# Side-chain changes in a nanobody directed at a Chloroflexota nucleotidyltransferase

Target, a nucleotidyltransferase from unclassified Chloroflexota (possibly a single domain): MKKEKIAESNLSLVQKFKQRLSAITGDVQIILFGSTARGDATEGSDIDICIIVPNLDRNIRDIILEIAWELSFEGGRVIAPVIVERKEIETGLLRFSPFFQTVTKEGIRV

Starting nanobody, numbered sequentially like the target: QVQLQESGGGLVQPGGSLRLSCAASGTTLRYYPFGWYRQAPGKERELVASISARSRTKYAESVEGRFTISRDNVKNTLYLQMNSLKPEDTAMYYCRDFQSGSWGQGTQVTVSS

The predicted pose of the binder on its target:
């Protein structure tokens, strides 16, 4: 499969993820990053997403992991969520981390 | 660091059964989704069974009704019970931690008369 079609398929799967998560909670941001965002994903690549939630607890973490699991099975690609709390980015030290710099530089808001 | 070690493969006759194990360290099966994949010679690695963090399960159509994924959270070990084995089930079998993306080294299953 051409890299362009892989990226389109991966983005479509992440949009389904957003749709299902939004039905449960509406105040989350989703940023696609990694190889899919850079345009160099292959069929073996995971789909890396950063999910910014206003408040992180076990319940919302479990919901996100379950949706990712269901869609990973349907799509034949593993969705690998990185879940962060909004305040860690806005007022905490995470906003200075190499991880967040990468997400900000190359990420695609979904 | 996540480490996964598969075991329980071997040679079995058609119609036989095997139980694969995947011992995990550096991760907790209770909290994360896991899967079993297989790769036959000349083919791509395919997902055959998957278990979510909340213990829901899904299977590839080719193994539905014959394979059962499960886990023992006390032993931190993932299992694949394989019944009614067929020659087309012959493959290297791998477990995978979906959160870290880590793979095990694999265990060979050969179904042959």
């Amino acid at each position: 499969m051409k890299k362009e079609k892989i990226a389109e398929s991966n983005l479509s799967l992440v949009q389904k993820f957003k749709q299902r998560l939004s039905a449960i909670t509406g105040d989350v941001q989703i940023i696609l990053f990694g190889s899919t965002a850079r345009g160099d994903a292959t069929e073996g690549s995971d789909i890396d997403i950063c999910i910014i939630v206003p408040n992180l607890d076990r319940n919302i973490r479990d919901i996100i992991l379950e949706i990712a699991w269901e869609l990973s099975f349907e799509g034949g690609r593993v969705i690998a969520p990185v879940i962060v709390e909004r305040k860690e980015i806005e007022t905490g030290l995470l906003r200075f981390s190499p991880f967040f710099q990468t997400v900000t530089k190359e990420g695609i808001r979904v | 660091q996540v480490q996964l070690q598969e075991s329980g493969g071997g040679l079995v006759q058609p119609g036989g059964s095997l139980r694969l194990s995947c011992a995990a360290s550096g991760t907790t099966l209770r909290y994360y989704p896991f899967g079993w994949y297989r790769q036959a010679p000349g083919k791509e690695r395919e997902l055959v069974a998957s278990i979510s963090a909340r213990s829901r399960t899904k299977y590839a159509e080719s193994v539905e009704g014959r394979f059962t994924i499960s886990r023992d959270n006390v032993k931190n070990t993932l299992y694949l019970q394989m019944n009614s084995l067929k020659p087309e089930d012959t493959a290297m079998y791998y477990c995978r931690d979906f959160q870290s993306g880590s793979w095990g080294q694999g265990t060979q299953v050969t179904v042959s008369s």

All structures and binding effects described here are computational predictions, not measurements.

(1) The first candidate makes the changes Arg56→Lys and Lys58→Leu in CDR2 of the starting design, which is the initial parent. Arg56 forms salt bridges with target Glu66 and Glu70 and lies against Trp69, while Lys58 rests on target Trp69 and Phe73. This variant is predicted to bind far more weakly than the parent. It has no reliable modelled placement on the target. Shortening one basic side chain and removing the other's charge may suit this acidic, aromatic helix poorly, but the two effects cannot be separated.

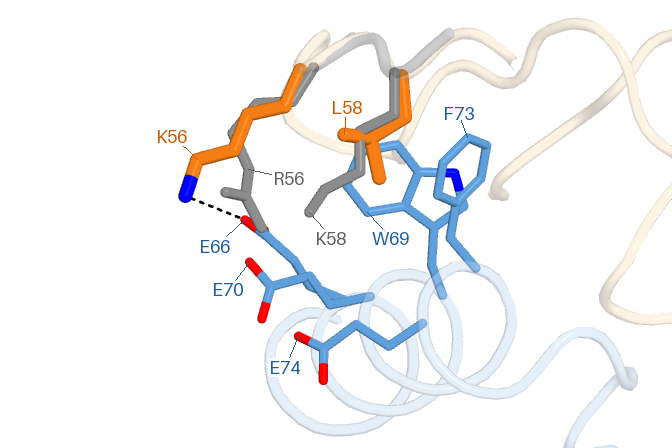
Arg56→Lys and Lys58→Leu near target Glu66, Trp69, Glu70, Phe73 and Glu74, with old side chains gray, new ones orange and target residues blue. In every panel, a dashed line is a polar contact in that particular model; the text follows the consensus of the predictions, so the two can differ.

(2) Arg54→Ser alters a CDR2 residue that lies along target Asp62 and Glu66, with a salt bridge to the former and a backbone hydrogen bond to the latter. With serine, the binder is expected to rank far below the parent. No dependable complex emerges, plausibly because serine lacks the reach and charge to cover these acidic residues.

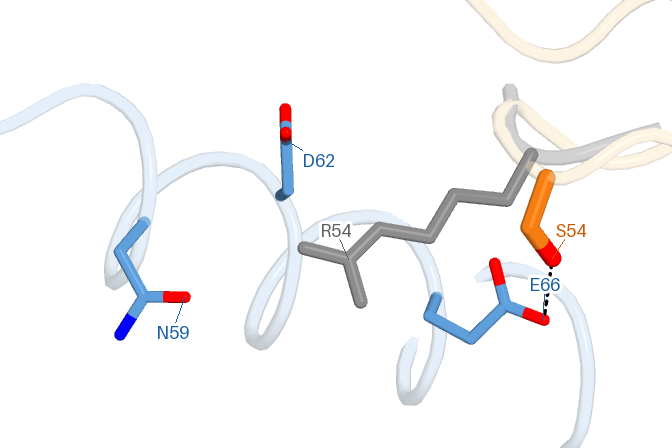
Arg54→Ser beside target Asn59, Asp62 and Glu66.

(3) Arg54→Gly removes the same side chain from target Asp62 and Glu66 entirely. The predicted direction for binding is steeply downward, and the docking is again uncertain. Glycine, like serine, can still hydrogen-bond through its backbone, so both results suggest that the arginine side chain itself matters.

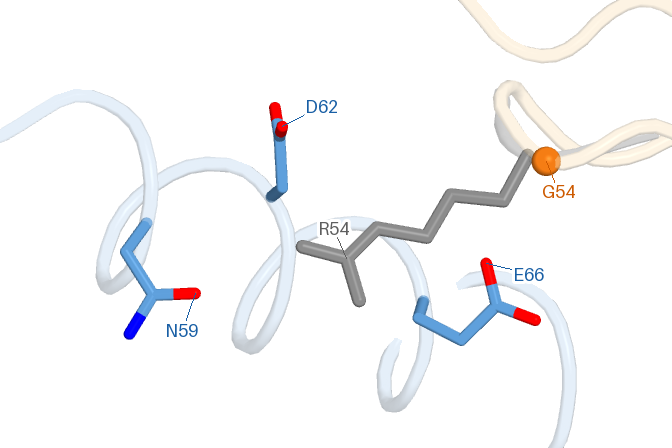
Arg54→Gly with target Asn59, Asp62 and Glu66.

(4) Ser50→Trp replaces a CDR2 serine that hydrogen-bonds to target Trp69 and nestles against it and Phe73. The change is best read as a large downgrade to predicted binding. The model finds no convincing arrangement, probably because an indole cannot fit where a small hydroxyl group meets the target's rings.

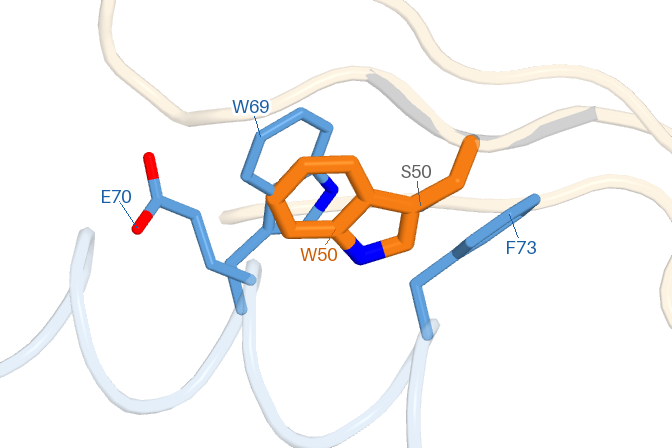
Ser50→Trp laid onto the parent's pose, with target Trp69, Glu70 and Phe73.

(5) Ser52→Lys lengthens a CDR2 residue that hydrogen-bonds to target Glu66 and sits against Trp69. The variant is expected to bind much more weakly than the parent, and its position on the target is unresolved. Although a positive charge might seem to suit Glu66, the site probably has room only for a short side chain.

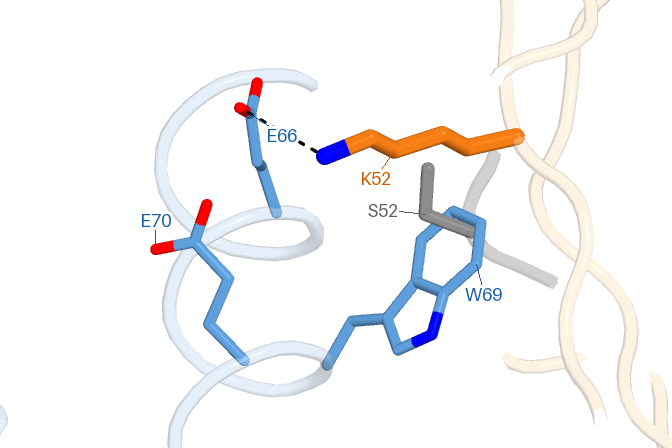
Ser52→Lys near target Glu66, Trp69 and Glu70.

(6) Ile51→Phe enlarges a CDR2 residue that only grazes target Trp69. With phenylalanine, the binder is predicted to fall well below the parent, and no trustworthy pose results. The contacts do not explain this, although the ring might distort the loop that presents binder Ser50 and Ser52.

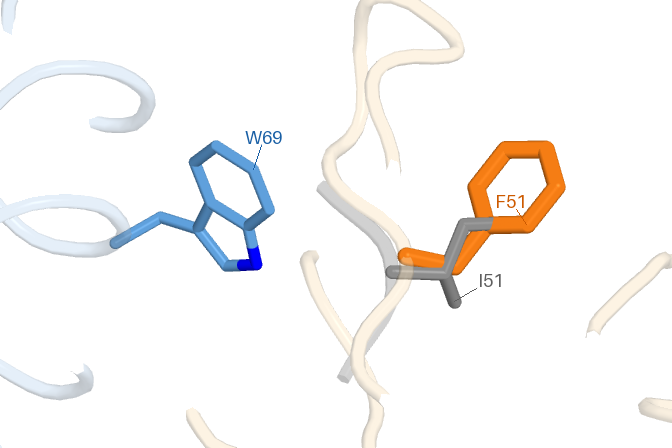
Ile51→Phe and target Trp69.

(7) Tyr32→Asn changes a CDR1 residue in marginal contact with target Leu65. The computed effect on binding is upward, and this candidate becomes the parent. Asn32 hydrogen-bonds to target Arg61, so a compact amide may serve this polar spot better than a little-used aromatic ring.

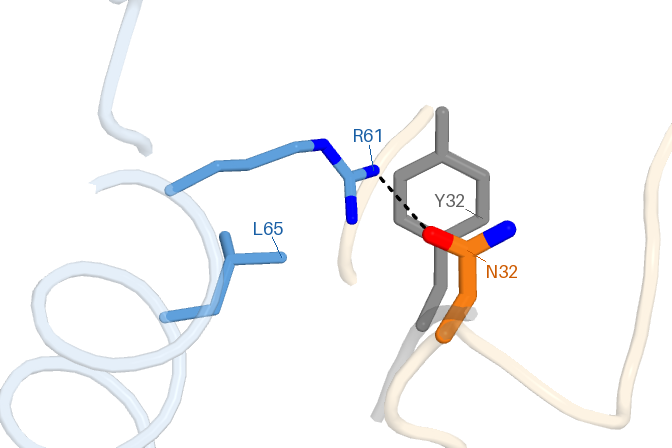
Tyr32→Asn with target Arg61 and Leu65.

(8) Gly101→Leu adds a side chain at a CDR3 position with no persistent target contact. The prediction is a downgrade to binding, so the parent stays. Leu101 does reach target Ala80, but its greasy bulk may strain the loop or sit badly near target Asp46. An added contact need not be a benefit.

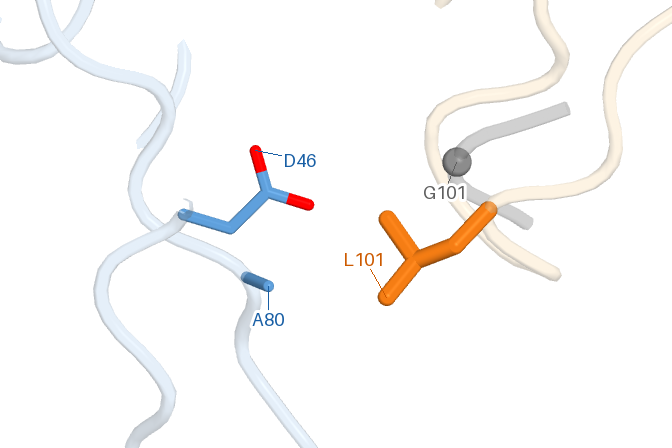
Gly101→Leu near target Asp46 and Ala80.

(9) This candidate combines Pro33→Ser in CDR1 with Phe98→Trp in CDR3. In the parent, Pro33 brushes target Trp69 and Phe98 rests on target Val78. The variant is predicted to bind more strongly, and it becomes the parent, retaining Asn32. Ser33 remains peripheral, whereas Trp98 spans target Trp69, Ser72 and Val78. The wider ring plausibly covers this largely nonpolar patch better, though neither change is tested alone. The gain comes despite the loss of binder Asn32's hydrogen bond to Arg61, Ser50's packing against Trp69 and Ala53's backbone hydrogen bond to Glu66.

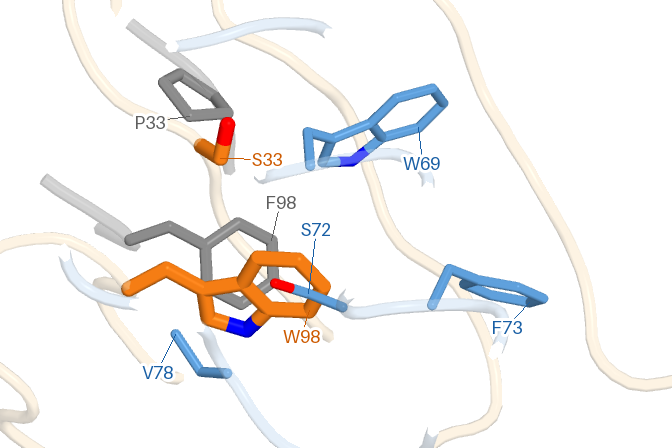
Phe98→Trp and Pro33→Ser with target Trp69, Ser72, Phe73 and Val78.

(10) Gly101→Ser revisits the CDR3 glycine, which now lightly touches target Asp46. With serine, the binder is expected to rank alongside the parent, and the change is not kept. Ser101 makes no lasting contact, while binder Arg96 gains one with target Val78. The position appears to tolerate a small polar residue better than leucine.

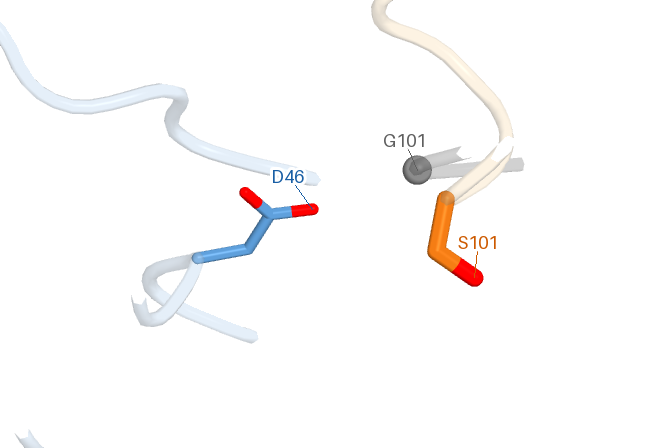
Gly101→Ser near target Asp46.

(11) Arg54→His and Arg96→His alter CDR2 and CDR3 together. Arg54 engages target Asp62 and Glu66, and Arg96 forms a salt bridge with target Asp46. Predicted binding moves sharply downward, with no credible docking. Histidine is shorter and mostly uncharged at neutral pH, so it probably substitutes poorly at these acidic sites, though either change could be responsible.

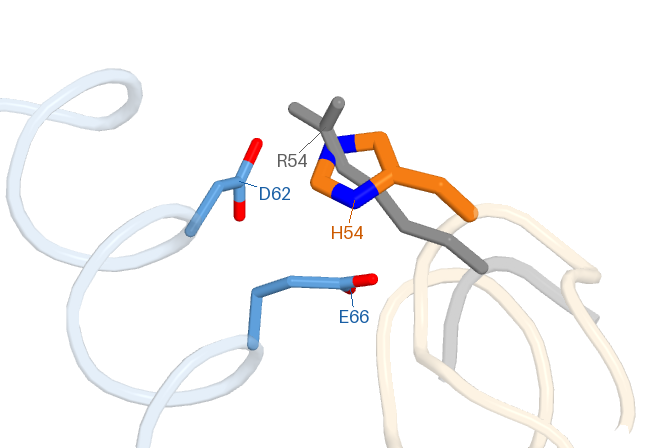
Arg54→His beside target Asp62 and Glu66.

(12) Tyr59→Phe removes the hydroxyl from a CDR2 residue at the fringe of target Phe73. This counts as a neutral change for modelled binding, and the parent stands. Phe59 is equally peripheral, suggesting that the hydroxyl contributes little.

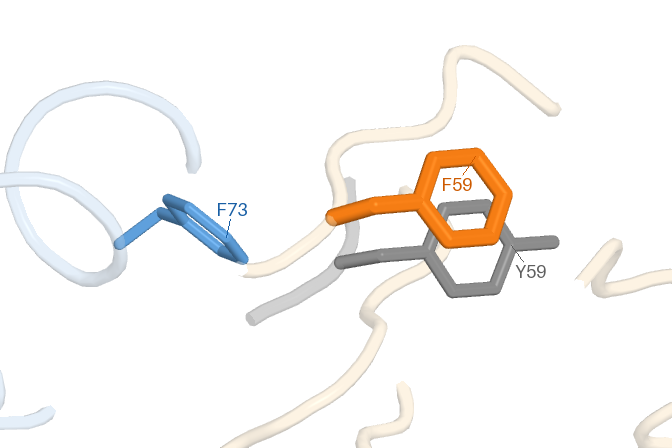
Tyr59→Phe and target Phe73.

(13) Tyr59→Ile puts a branched aliphatic residue at the same glancing contact with target Phe73. The variant is expected to bind on par with the parent and is not adopted. Ile59 also just skims Phe73, so the aromatic ring seems dispensable too.

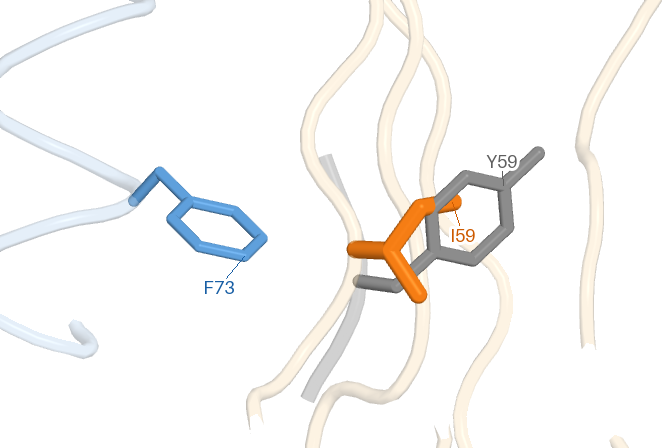
Tyr59→Ile and target Phe73.

(14) Ala53→Leu and Arg56→Gly both fall in CDR2. Ala53 scarcely meets target Glu66, while Arg56 pairs with target Glu66 and Glu70 and lies against Trp69 and Glu70. With both changes, the binder is predicted to rank level with the parent, which is retained. Gly56 keeps only a faint contact with Trp69, and binder Arg54 loses its salt bridge and backbone hydrogen bond. Meanwhile, Leu53 settles against target Asp62, Leu65 and Glu66. Binder Tyr31 gains a backbone hydrogen bond to Arg61, Ser33 closes on Trp69, and Lys58 reaches Glu70. The new contacts may offset the lost ion pairs. Arg56 is thus replaceable in this setting, and Arg54's value may extend beyond its salt bridge.

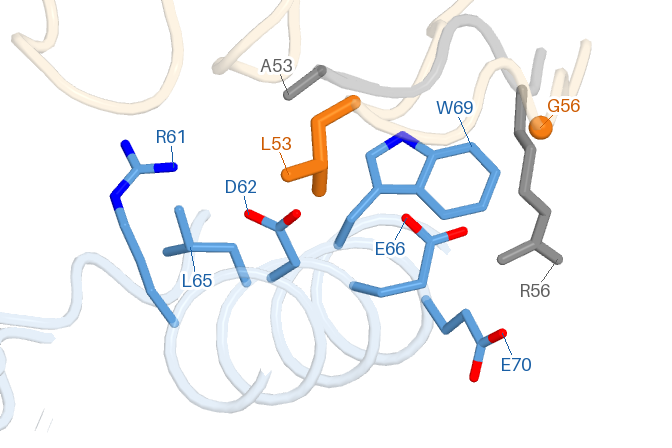
Arg56→Gly and Ala53→Leu with target Arg61, Asp62, Leu65, Glu66, Trp69 and Glu70.

(15) Ser52→Leu places a nonpolar side chain where the CDR2 serine hydrogen-bonds to target Glu66 and adjoins Trp69. The predicted direction for binding is strongly downward, and no well-defined complex forms in the model. Leucine and lysine differ in charge but fare alike, which points to crowding or loss of the serine's hydrogen bond.

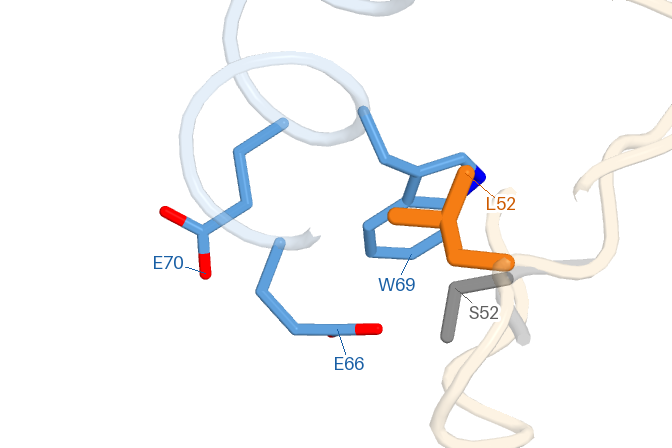
Ser52→Leu superposed on the parent's pose, with target Glu66, Trp69 and Glu70.

(16) Arg96→Ile replaces the CDR3 residue that forms a salt bridge with target Asp46. This amounts to a major downgrade in predicted binding, with the binder's placement left in doubt. Isoleucine cannot pair with a carboxylate, and because the change stands alone, it supports a need for a long, positive side chain here.

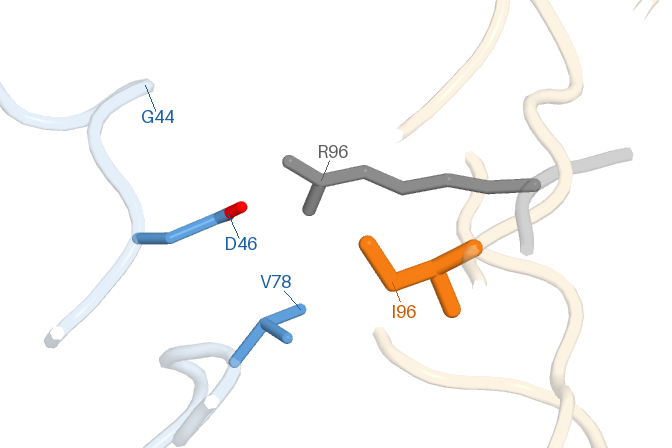
Arg96→Ile near target Gly44, Asp46 and Val78.

(17) Thr57→Tyr and Tyr59→Glu change CDR2 residues that make only slight contact with target Trp69 and Phe73, respectively. The variant is expected to bind about as well as the parent and is not carried forward. Both new residues stay at the margin, which probably explains why added bulk and charge matter little.

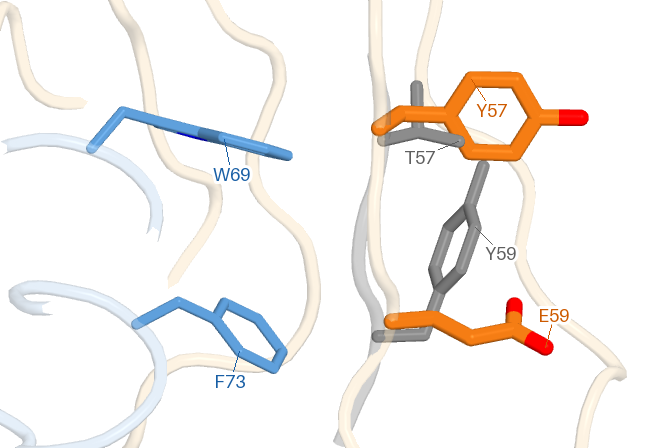
Thr57→Tyr and Tyr59→Glu with target Trp69 and Phe73.

The best design overall is candidate 9, carrying Tyr32→Asn, Pro33→Ser and Phe98→Trp. It is predicted to bind far better than the starting nanobody, and its modelled interface is moderately confident.

Final nanobody: QVQLQESGGGLVQPGGSLRLSCAASGTTLRYNSFGWYRQAPGKERELVASISARSRTKYAESVEGRFTISRDNVKNTLYLQMNSLKPEDTAMYYCRDWQSGSWGQGTQVTVSS

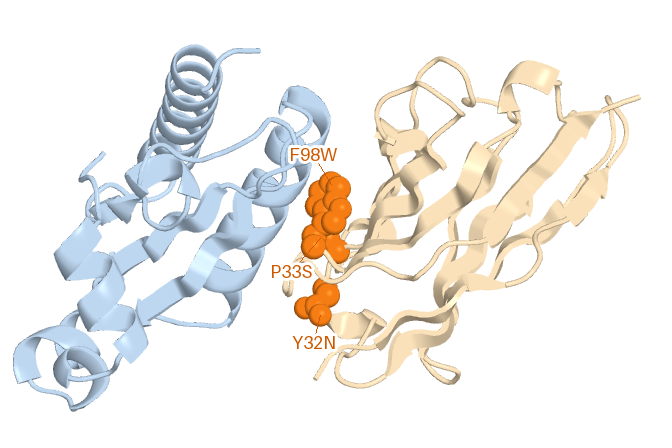
The whole final complex, with the target pale blue, the binder pale orange and side chains that differ from the start as orange spheres.

The predictions favor a binder that covers target Trp69 and Phe73 while bringing positive charge to the surrounding acidic residues. Arginine is preferred at binder position 54, facing target Asp62 and Glu66, and at 96, facing Asp46. Small hydroxyl side chains suit positions 50 and 52, where they hydrogen-bond to target Trp69 and Glu66. Binder Leu47 and Lys58 cover Phe73, and Arg56 pairs with Glu66 and Glu70, although glycine is tolerated there alongside Leu53. Asparagine is favored at 32, as is tryptophan at 98 when accompanied by Ser33, its ring lying across target Trp69, Ser72 and Val78.

The predictions disfavor larger side chains at binder positions 50 to 52, leucine at 101, short or uncharged replacements for Arg54 and Arg96, and the combination of Lys56 with Leu58. Positions 57 and 59 accept the changes tried but offer no predicted gain.